Target: 3-hydroxyisobutyrate dehydrogenase from Coriobacteriales, possibly a single domain of it.

Target sequence: MDKETLAYTASKVDEILAAPSASEDTKSFARAWKSAVTNGDDVDKATDTFLDAISEHRTTIDDLIAFAGSDVGKQVFGEEGANAMVAHSKKRKEAGAMFCDCAACRPCHELLHKFGREKADVYL

Starting minibinder: QTFLERVKEKAKQIARQRGENFETEAMMAFLPLVREYKRNGGSESDPEFKEMVKAFREIINSQ

In silico complex, binder last:
């Protein structure tokens, strides 16, 4: 891995770790990657492992719609807030998005795109 | 740290960063916690679950 790609990846990993919306699983994957880099492990292998993990744990736009419209989603966000989220997510889906665009998800998708695993339009 | 304390801490983090896309950020902070709770054998009918939902809602609405 060249120095520019390593710096880009480290920057996105830091964004993931700083995002309040990041799950503990996603943070664990990000920390494992940083540990591998710090310990002088095989960075290319660690990156493949990390990309596989975040790819497997992607939140789909259908997951967002289902949760926002659920009884739990309505209790947390109110009926008006939940309905607005469902409508917004359906518009994103209609425009071609397949995945969540939150502050945790976006850097994950940017990394997947950087390494040729996703096209950009699936998460915009 | 208890599960409820983790839920409250996450809600406070989200509430402090209120901006564009707030609802998506809050949902994505909460959904993994709900999934984790259920994965560990929890139910939406549990008093503890109802308390975590109430706590999250109250904190994110406290601006």
């Amino acid at each position: 891995m060249d120095k520019e790609t390593l710096a880009y990846t480290a920057s996105k990993v830091d964004e993931i770790l700083a995002a309040p919306s990041a799950s503990e699983d996603t943070k664990s994957f990000a920390r494992a990657w940083k540990s591998a880099v710090t310990n002088g492990d095989d960075v290319d292998k660690a990156t493949d492992t990390f990309l596989d993990a975040i790819s497997e744990h992607r939140t789909t736009i259908d997951d967002l719609i289902a949760f926002a419209g659920s009884d739990v989603g309505k209790q947390v966000f109110g009926e008006e807030g939940a309905n607005a989220m469902v409508a917004h997510s359906k518009k994103r889906k209609e425009a071609g998005a397949m995945f969540c665009d939150c502050a945790a998800c976006r850097p994950c998708h940017e990394l997947l795109h950087k390494f040729g695993r996703e096209k950009a339009d699936v998460y915009l | 740290q208890t599960f409820l304390e983790r839920v409250k801490e996450k809600a406070k983090q989200i509430a402090r960063q209120r901006g564009e896309n707030f609802e998506t950020e809050a949902m994505m902070a909460f959904l993994p916690l709900v999934r984790e709770y259920k994965r560990n054998g929890g139910s939406e009918s549990d008093p503890e679950f109802k308390e975590m939902v109430k706590a999250f809602r109250e904190i994110i609405n406290s601006q």

All structures and binding effects described here are computed, and none has been measured.

## Design 1

On the binder's second helix, E23 rests against target M85, while E25 hydrogen-bonds to target S21 and the A103 backbone and lies against C102. Is predicted binding enhanced by E23→W with E25→F?

Result: No, greatly diminished. W23 reaches target F77 as well as M85, and F25 stays beside C102 and A103 but cannot form the glutamate's hydrogen bonds. Lost polar anchoring may outweigh the added hydrophobic contact, though either mutation could be responsible. The starting design remains the incumbent, the best so far.

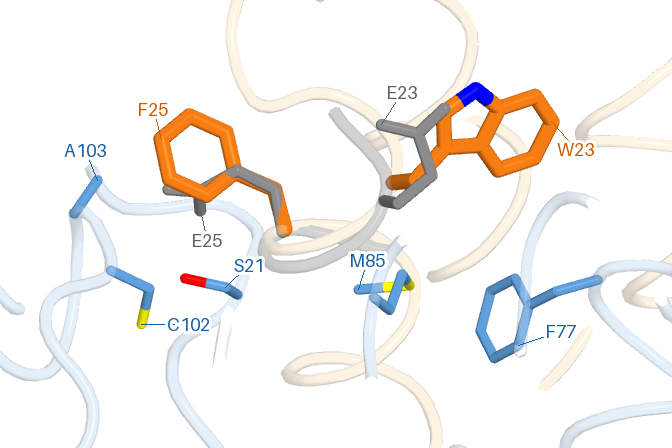
E23→W and E25→F near target S21, F77, M85, C102 and A103, with old side chains gray, new ones orange and target residues blue. Dashes in these pictures mark polar contacts in a single prediction; some don't hold up in repeat predictions, and the text doesn't count them.

## Design 2

Binder E23 touches target M85, and T24 only grazes M85 and the C100–C102 loop. Is the E23→P, T24→V variant worth synthesizing for tighter binding?

Result: Yes, likely worth it, as predicted binding improves. Both positions keep much the same contacts, and binder K10 gains a hydrogen bond to the target's A22 backbone. Proline may steady the start of the helix, and valine may suit its largely nonpolar neighbors. The pair carries forward as the new incumbent.

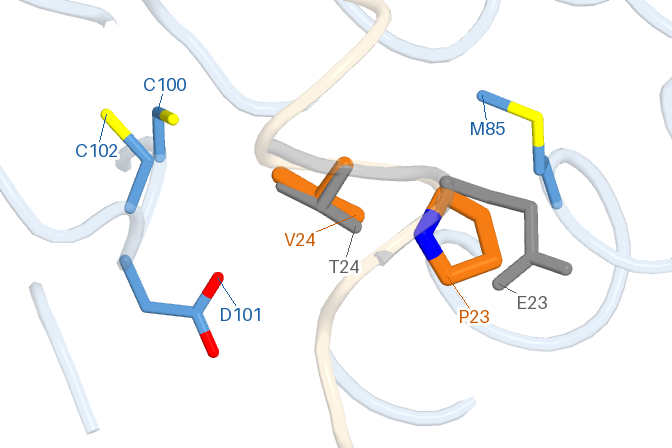
E23→P and T24→V beside target M85 and C100–C102.

## Design 3

Binder loop residue N21 brushes target H88, D101 and C102, and N61, on the third helix, brushes V76. After N21→S and N61→H, is the binder expected to attach better?

Result: No, it is predicted to attach less well. H61 hydrogen-bonds to the target's V76 backbone, but S21 on the binder has no steady contact. Serine may be too short to reach the target loop, though the histidine could also be at fault. Neither is kept.

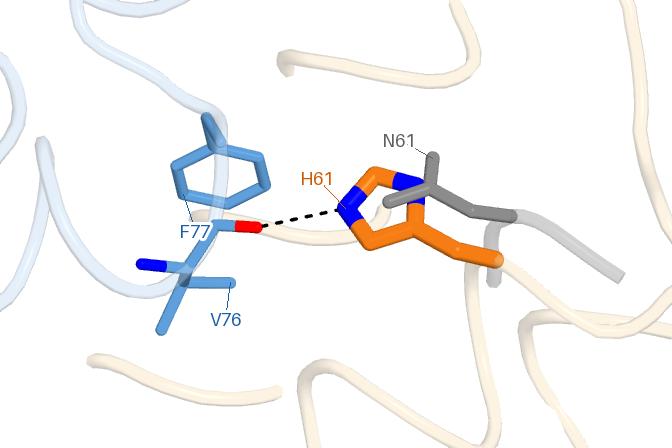
N61→H near target V76 and F77.

## Design 4

Binder E25 hydrogen-bonds to target S21 and A103, and F56, on the third helix, leans on V76. Does E25→N with F56→L enhance computed binding?

Result: No, it is sharply diminished, and the incumbent stands. N25 keeps the A103 backbone bond but loses S21, while L56 still meets V76. The cost could come from removing the negative charge, shrinking the aromatic side chain, or both.

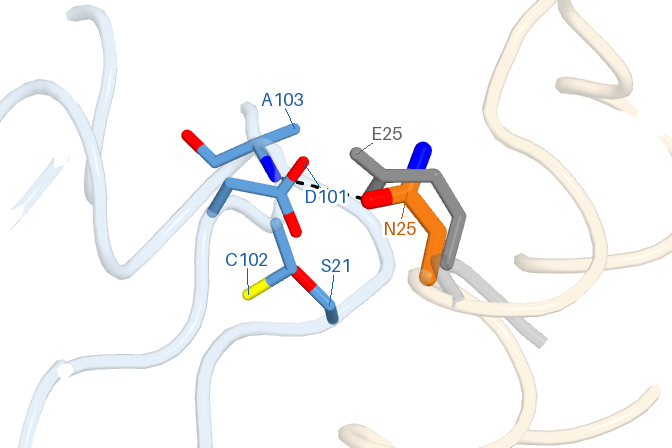
E25→N among target S21 and D101–A103.

## Design 5

Q13, on the binder's first helix, lies against target P20. Would Q13→F be worth making for a tighter binder?

Result: Probably not; predicted binding looks unchanged, so Q13 stays. F13 also lies against P20. Aromatic rings often stack well on proline, but this one finds no new partner and apparently adds little.

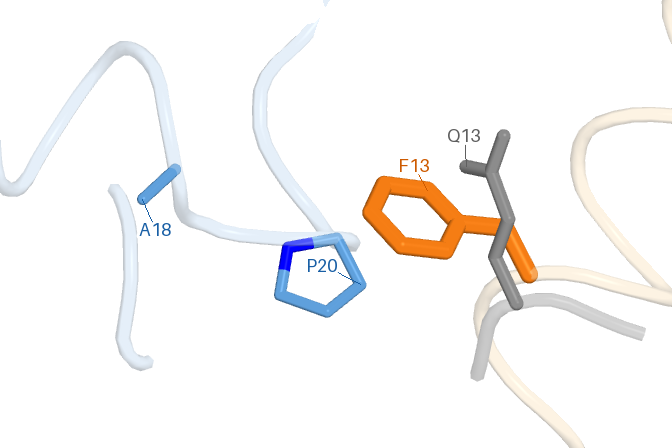
Q13→F near target A18 and P20.

## Design 6

On the binder's second helix, L31 contacts target F67, and R35 forms a salt bridge with target D63. Do L31→S and R35→E make the modelled binder attach better?

Result: No, about as before, and neither is kept. S31 still touches F67, E35 has no lasting partner, and binder F30 picks up target V72. The salt bridge seems dispensable here, perhaps because surrounding water weakens it.

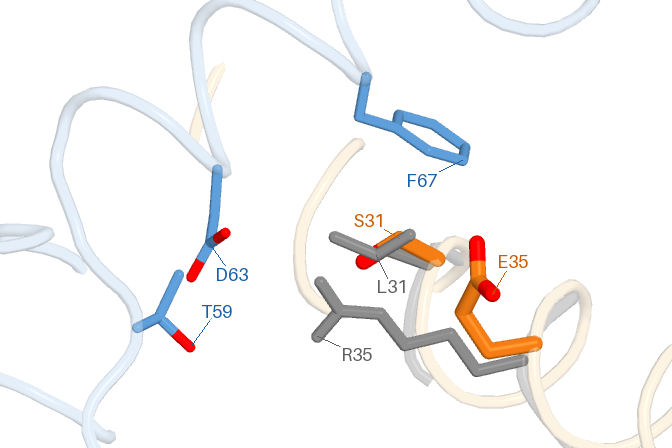
L31→S and R35→E near target T59, D63 and F67.

## Design 7

Binder Q13 sits against the ring of target P20. Is predicted binding enhanced by the Q13→E variant?

Result: No, essentially unaltered, and the incumbent stays. E13 preserves the P20 contact, although binder K10 loses its bond to the target's A22 backbone. Glutamate is nearly the same shape as glutamine, and its charge seems to matter little here.

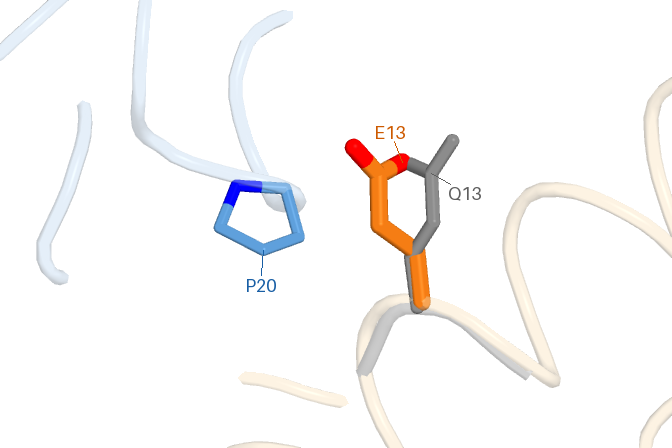
Q13→E beside target P20.

## Design 8

Binder E25 bridges target S21 and A103, and F56 covers target V76. Is E25→S with F56→L worth synthesizing?

Result: No, it is predicted to bind far worse and is dropped. S25 retains only the A103 backbone bond. L56 still touches V76, but binder A26 and F30 lose contact with target F77 and V76, respectively. As in design 4, the missing acid and the smaller residue at 56 cannot be told apart as causes.

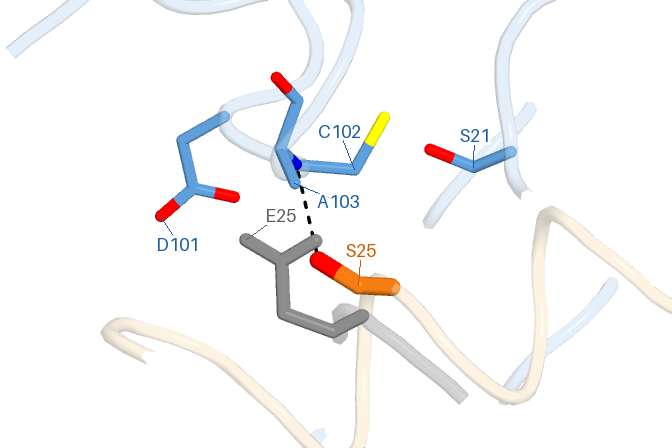
E25→S among target S21 and D101–A103.

## Design 9

Q17, on the binder's first helix, also rests on target P20. After Q17→E, is attachment expected to improve?

Result: No, the prediction is about as before, and Q17 stays. E17 makes the same contact, probably through the carbon stem that both side chains share, leaving the tip with little influence.

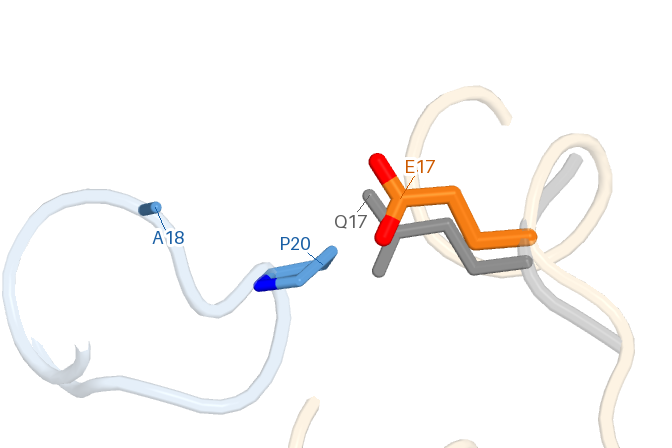
Q17→E near target A18 and P20.

## Design 10

Binder Q13 touches target P20, and E25 hydrogen-bonds to target S21 and A103. Is computed binding enhanced by Q13→L with E25→D?

Result: No, essentially unaltered, so the incumbent holds. L13 only skims P20. D25 keeps the A103 backbone bond and gives up S21, while binder N21 bonds to the target's D101 backbone and V24 settles against L64 and C102. Since the S21 bond can go without a net penalty, the negative charge may be what matters at 25.

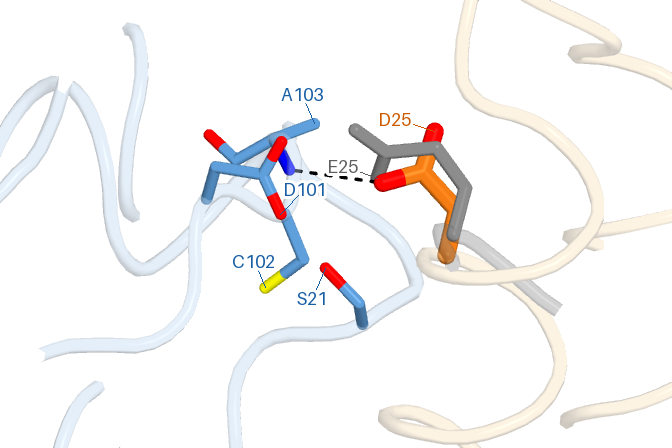
E25→D among target S21 and D101–A103.

## Design 11

Binder N21 lightly touches target H88, D101 and C102. Is N21→F worth making if the goal is tighter binding?

Result: No, it is predicted to bind worse, so N21 stays. F21 finds no steady contact, like the serine in design 3. This single mutation suggests that asparagine's reach and polar amide suit the target loop, even though its contact is light.

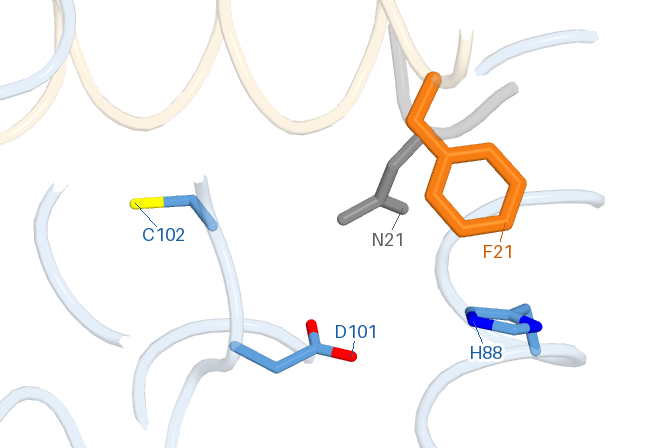
N21→F near target H88, D101 and C102.

## Design 12

Binder E25 holds target S21 and A103, and F49, on the third helix, contacts target V72. With E25→Y and F49→L, does the modelled binder attach better?

Result: No, it is predicted to attach far less well and is set aside. The binder has no reliable placement, so its contacts cannot be read. A bulky, uncharged residue at 25 recalls design 1, but F49→L may contribute.

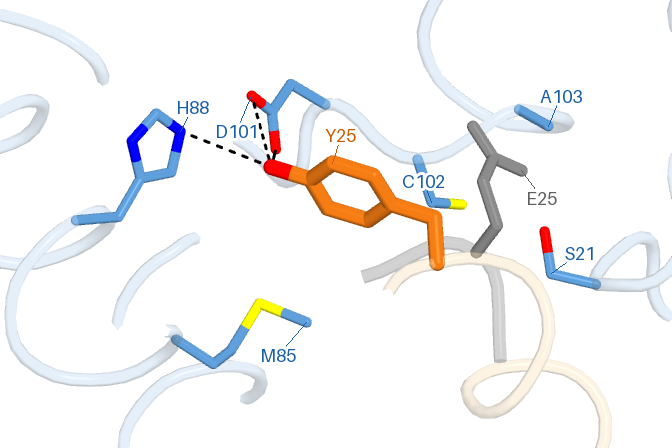
E25→Y near target S21, M85, H88 and D101–A103.

## Design 13

Binder E25 bonds to target S21 and A103, while L31, midway along the same helix, meets target F67. Is predicted binding enhanced by E25→L with L31→P?

Result: No, greatly diminished, and the incumbent remains. The binder's position is too uncertain to assign contacts. Leucine removes the carboxylate, and a proline in mid-helix can disrupt the backbone, so either could be damaging.

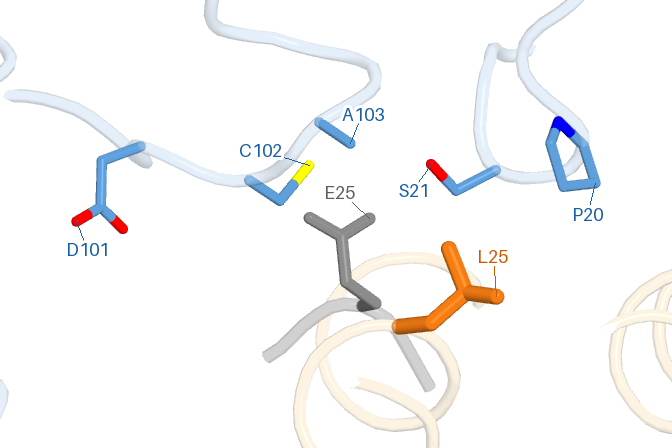
E25→L near target P20, S21 and D101–A103.

## Design 14

Binder E25 hydrogen-bonds to target S21 and A103, and P32, within the second helix, rests on target S23. Is the E25→D, P32→N variant worth synthesizing?

Result: Yes, likely worth it; predicted binding improves, and this becomes the incumbent. D25 keeps the A103 bond, while N32 touches S23 and hydrogen-bonds to the target's S21 backbone. Binder N21 also bonds to the D101 backbone, and A29 meets target S21. E25→D brought no gain in design 10, which hints that N32 helps through its new bond or a more regular helix, but neither mutation is tested alone.

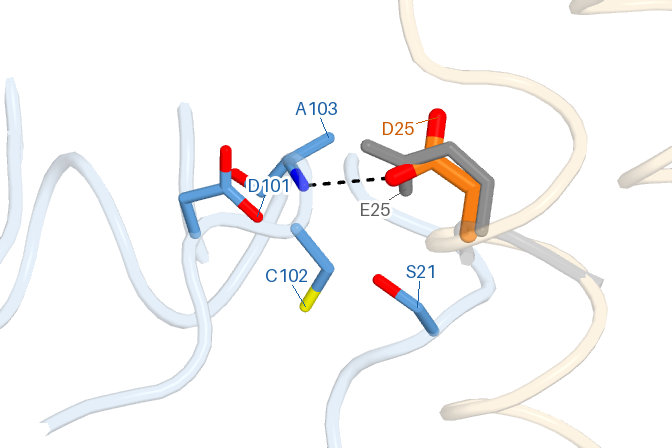
E25→D beside target S21 and D101–A103.

## Design 15

Binder Q13 lies on target P20, and N61 grazes target V76. After Q13→V and N61→D, is the binder expected to attach better?

Result: No, about as before, and neither carries forward. V13 maintains the P20 contact, while D61 has no steady partner. Position 13 seems indifferent to side-chain chemistry, and the light touch at 61 appears expendable.

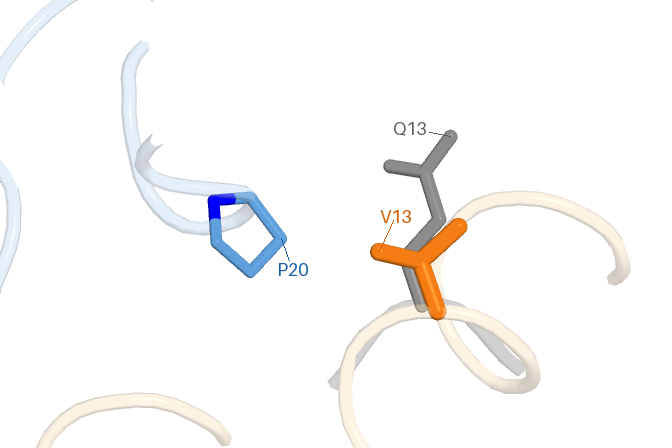
Q13→V beside target P20.

## Design 16

Binder R39 is only just in contact with target D25, while R57 hydrogen-bonds to the target's Q75 backbone and lies along V76. Does R39→K with R57→A enhance computed binding?

Result: No, it is essentially unaltered, and both arginines stay. K39 forms a salt bridge with target D25. A57 still touches V76 but loses the Q75 bond, and binder N61 bonds to the V76 backbone. Gains and losses may cancel, or each may be small.

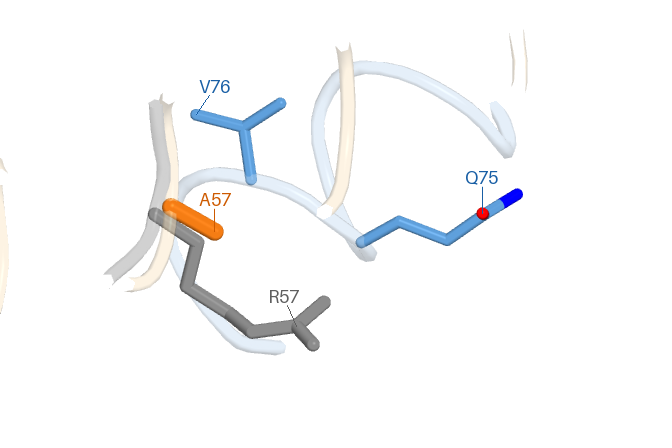
R57→A near target Q75 and V76.

## Design 17

Binder F49 contacts target V72, and N61 sits at the fringe of target V76. Would F49→L with N61→F be worth making?

Result: Probably not; predicted binding looks unchanged, and the incumbent holds. L49 all but loses V72, while F61 reaches target F77, possibly trading one hydrophobic contact for another. That F49→L is tolerated here points toward E25→Y as the main problem in design 12.

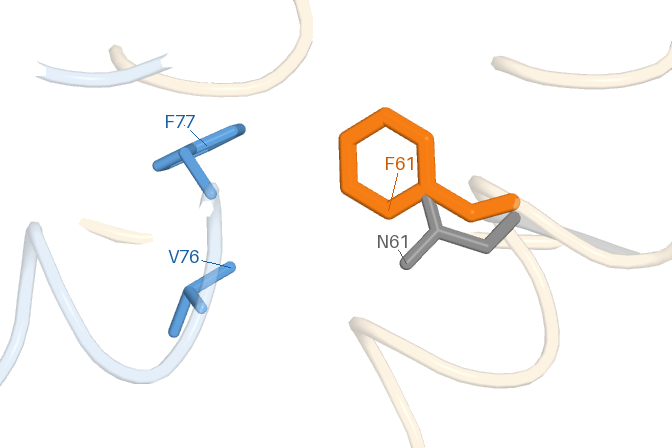
N61→F near target V76 and F77.

## Design 18

A29, on the binder's second helix, nestles against target S21. Does A29→S make the modelled binder attach better?

Result: No, about as before, so A29 stays. S29 hydrogen-bonds to the target's S21 backbone, but that bond may only repay the cost of taking water away from the hydroxyl.

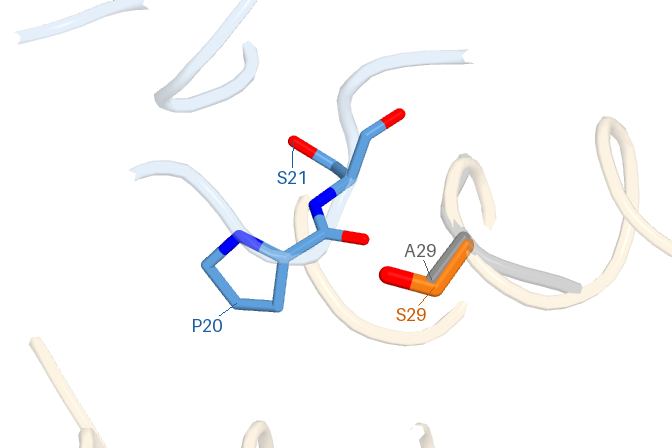
A29→S near target P20 and S21.

## Design 19

V53, on the binder's third helix, touches target Q75 and V76. Is predicted binding enhanced by the V53→K variant?

Result: Yes, enhanced, making this the new incumbent. K53 lies across V72 and V76 and hydrogen-bonds to Q75. Binder F30 gains target F77, while E44 loses V72. Lysine probably fits because its long carbon chain covers the valines and its amine reaches the polar glutamine.

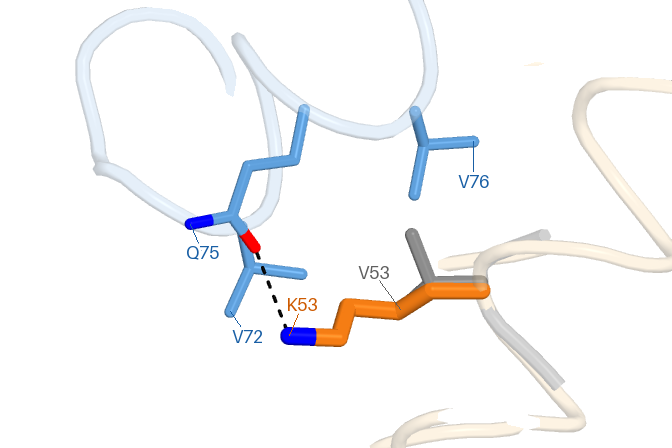
V53→K among target V72, Q75 and V76.

## The best design

Design 19 is the best overall, carrying E23→P, T24→V, E25→D, P32→N and V53→K. It is predicted to bind far better than the start, with a confidently modelled interface.

Final sequence: QTFLERVKEKAKQIARQRGENFPVDAMMAFLNLVREYKRNGGSESDPEFKEMKKAFREIINSQ

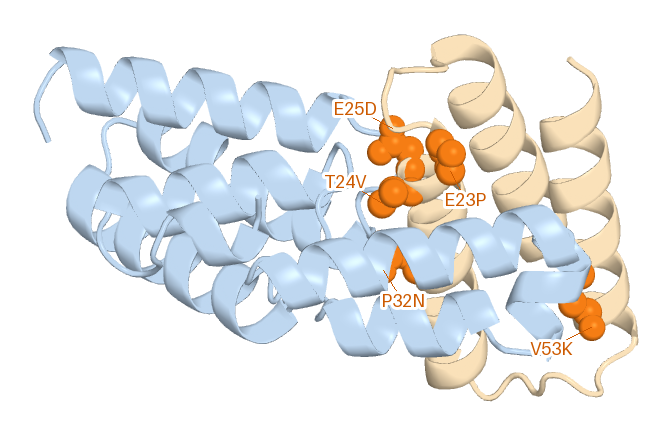
The final complex, with the target pale blue, the binder pale orange and side chains that differ from the start as orange spheres.

## What this target wants

The predictions favor a hydrophobic center with polar anchors around it. Binder M27, M28, F30 and F56 cover the target's nonpolar surface around L64, F67, V76, F77, M85 and C102. The first three are never mutated, so their importance is inferred from contacts alone.

At the target's D101–A103 loop, the predictions favor asparagine at binder position 21 and an acid at 25. Every design without that acid fares far worse, although each carries a second mutation. Proline and valine are favored as a pair at 23 and 24, asparagine at 32 together with aspartate at 25, and lysine at 53, where it serves both nonpolar and polar neighbors.

Binder positions 13 and 17, facing target P20, tolerate the mutations tried, and extra hydrogen bonds or salt bridges do not reliably improve predicted binding. The predictions argue against replacing N21 or removing the charge at 25. Leucine at 56 and proline at 31 also deserve caution, since they appear only in designs predicted to bind far worse.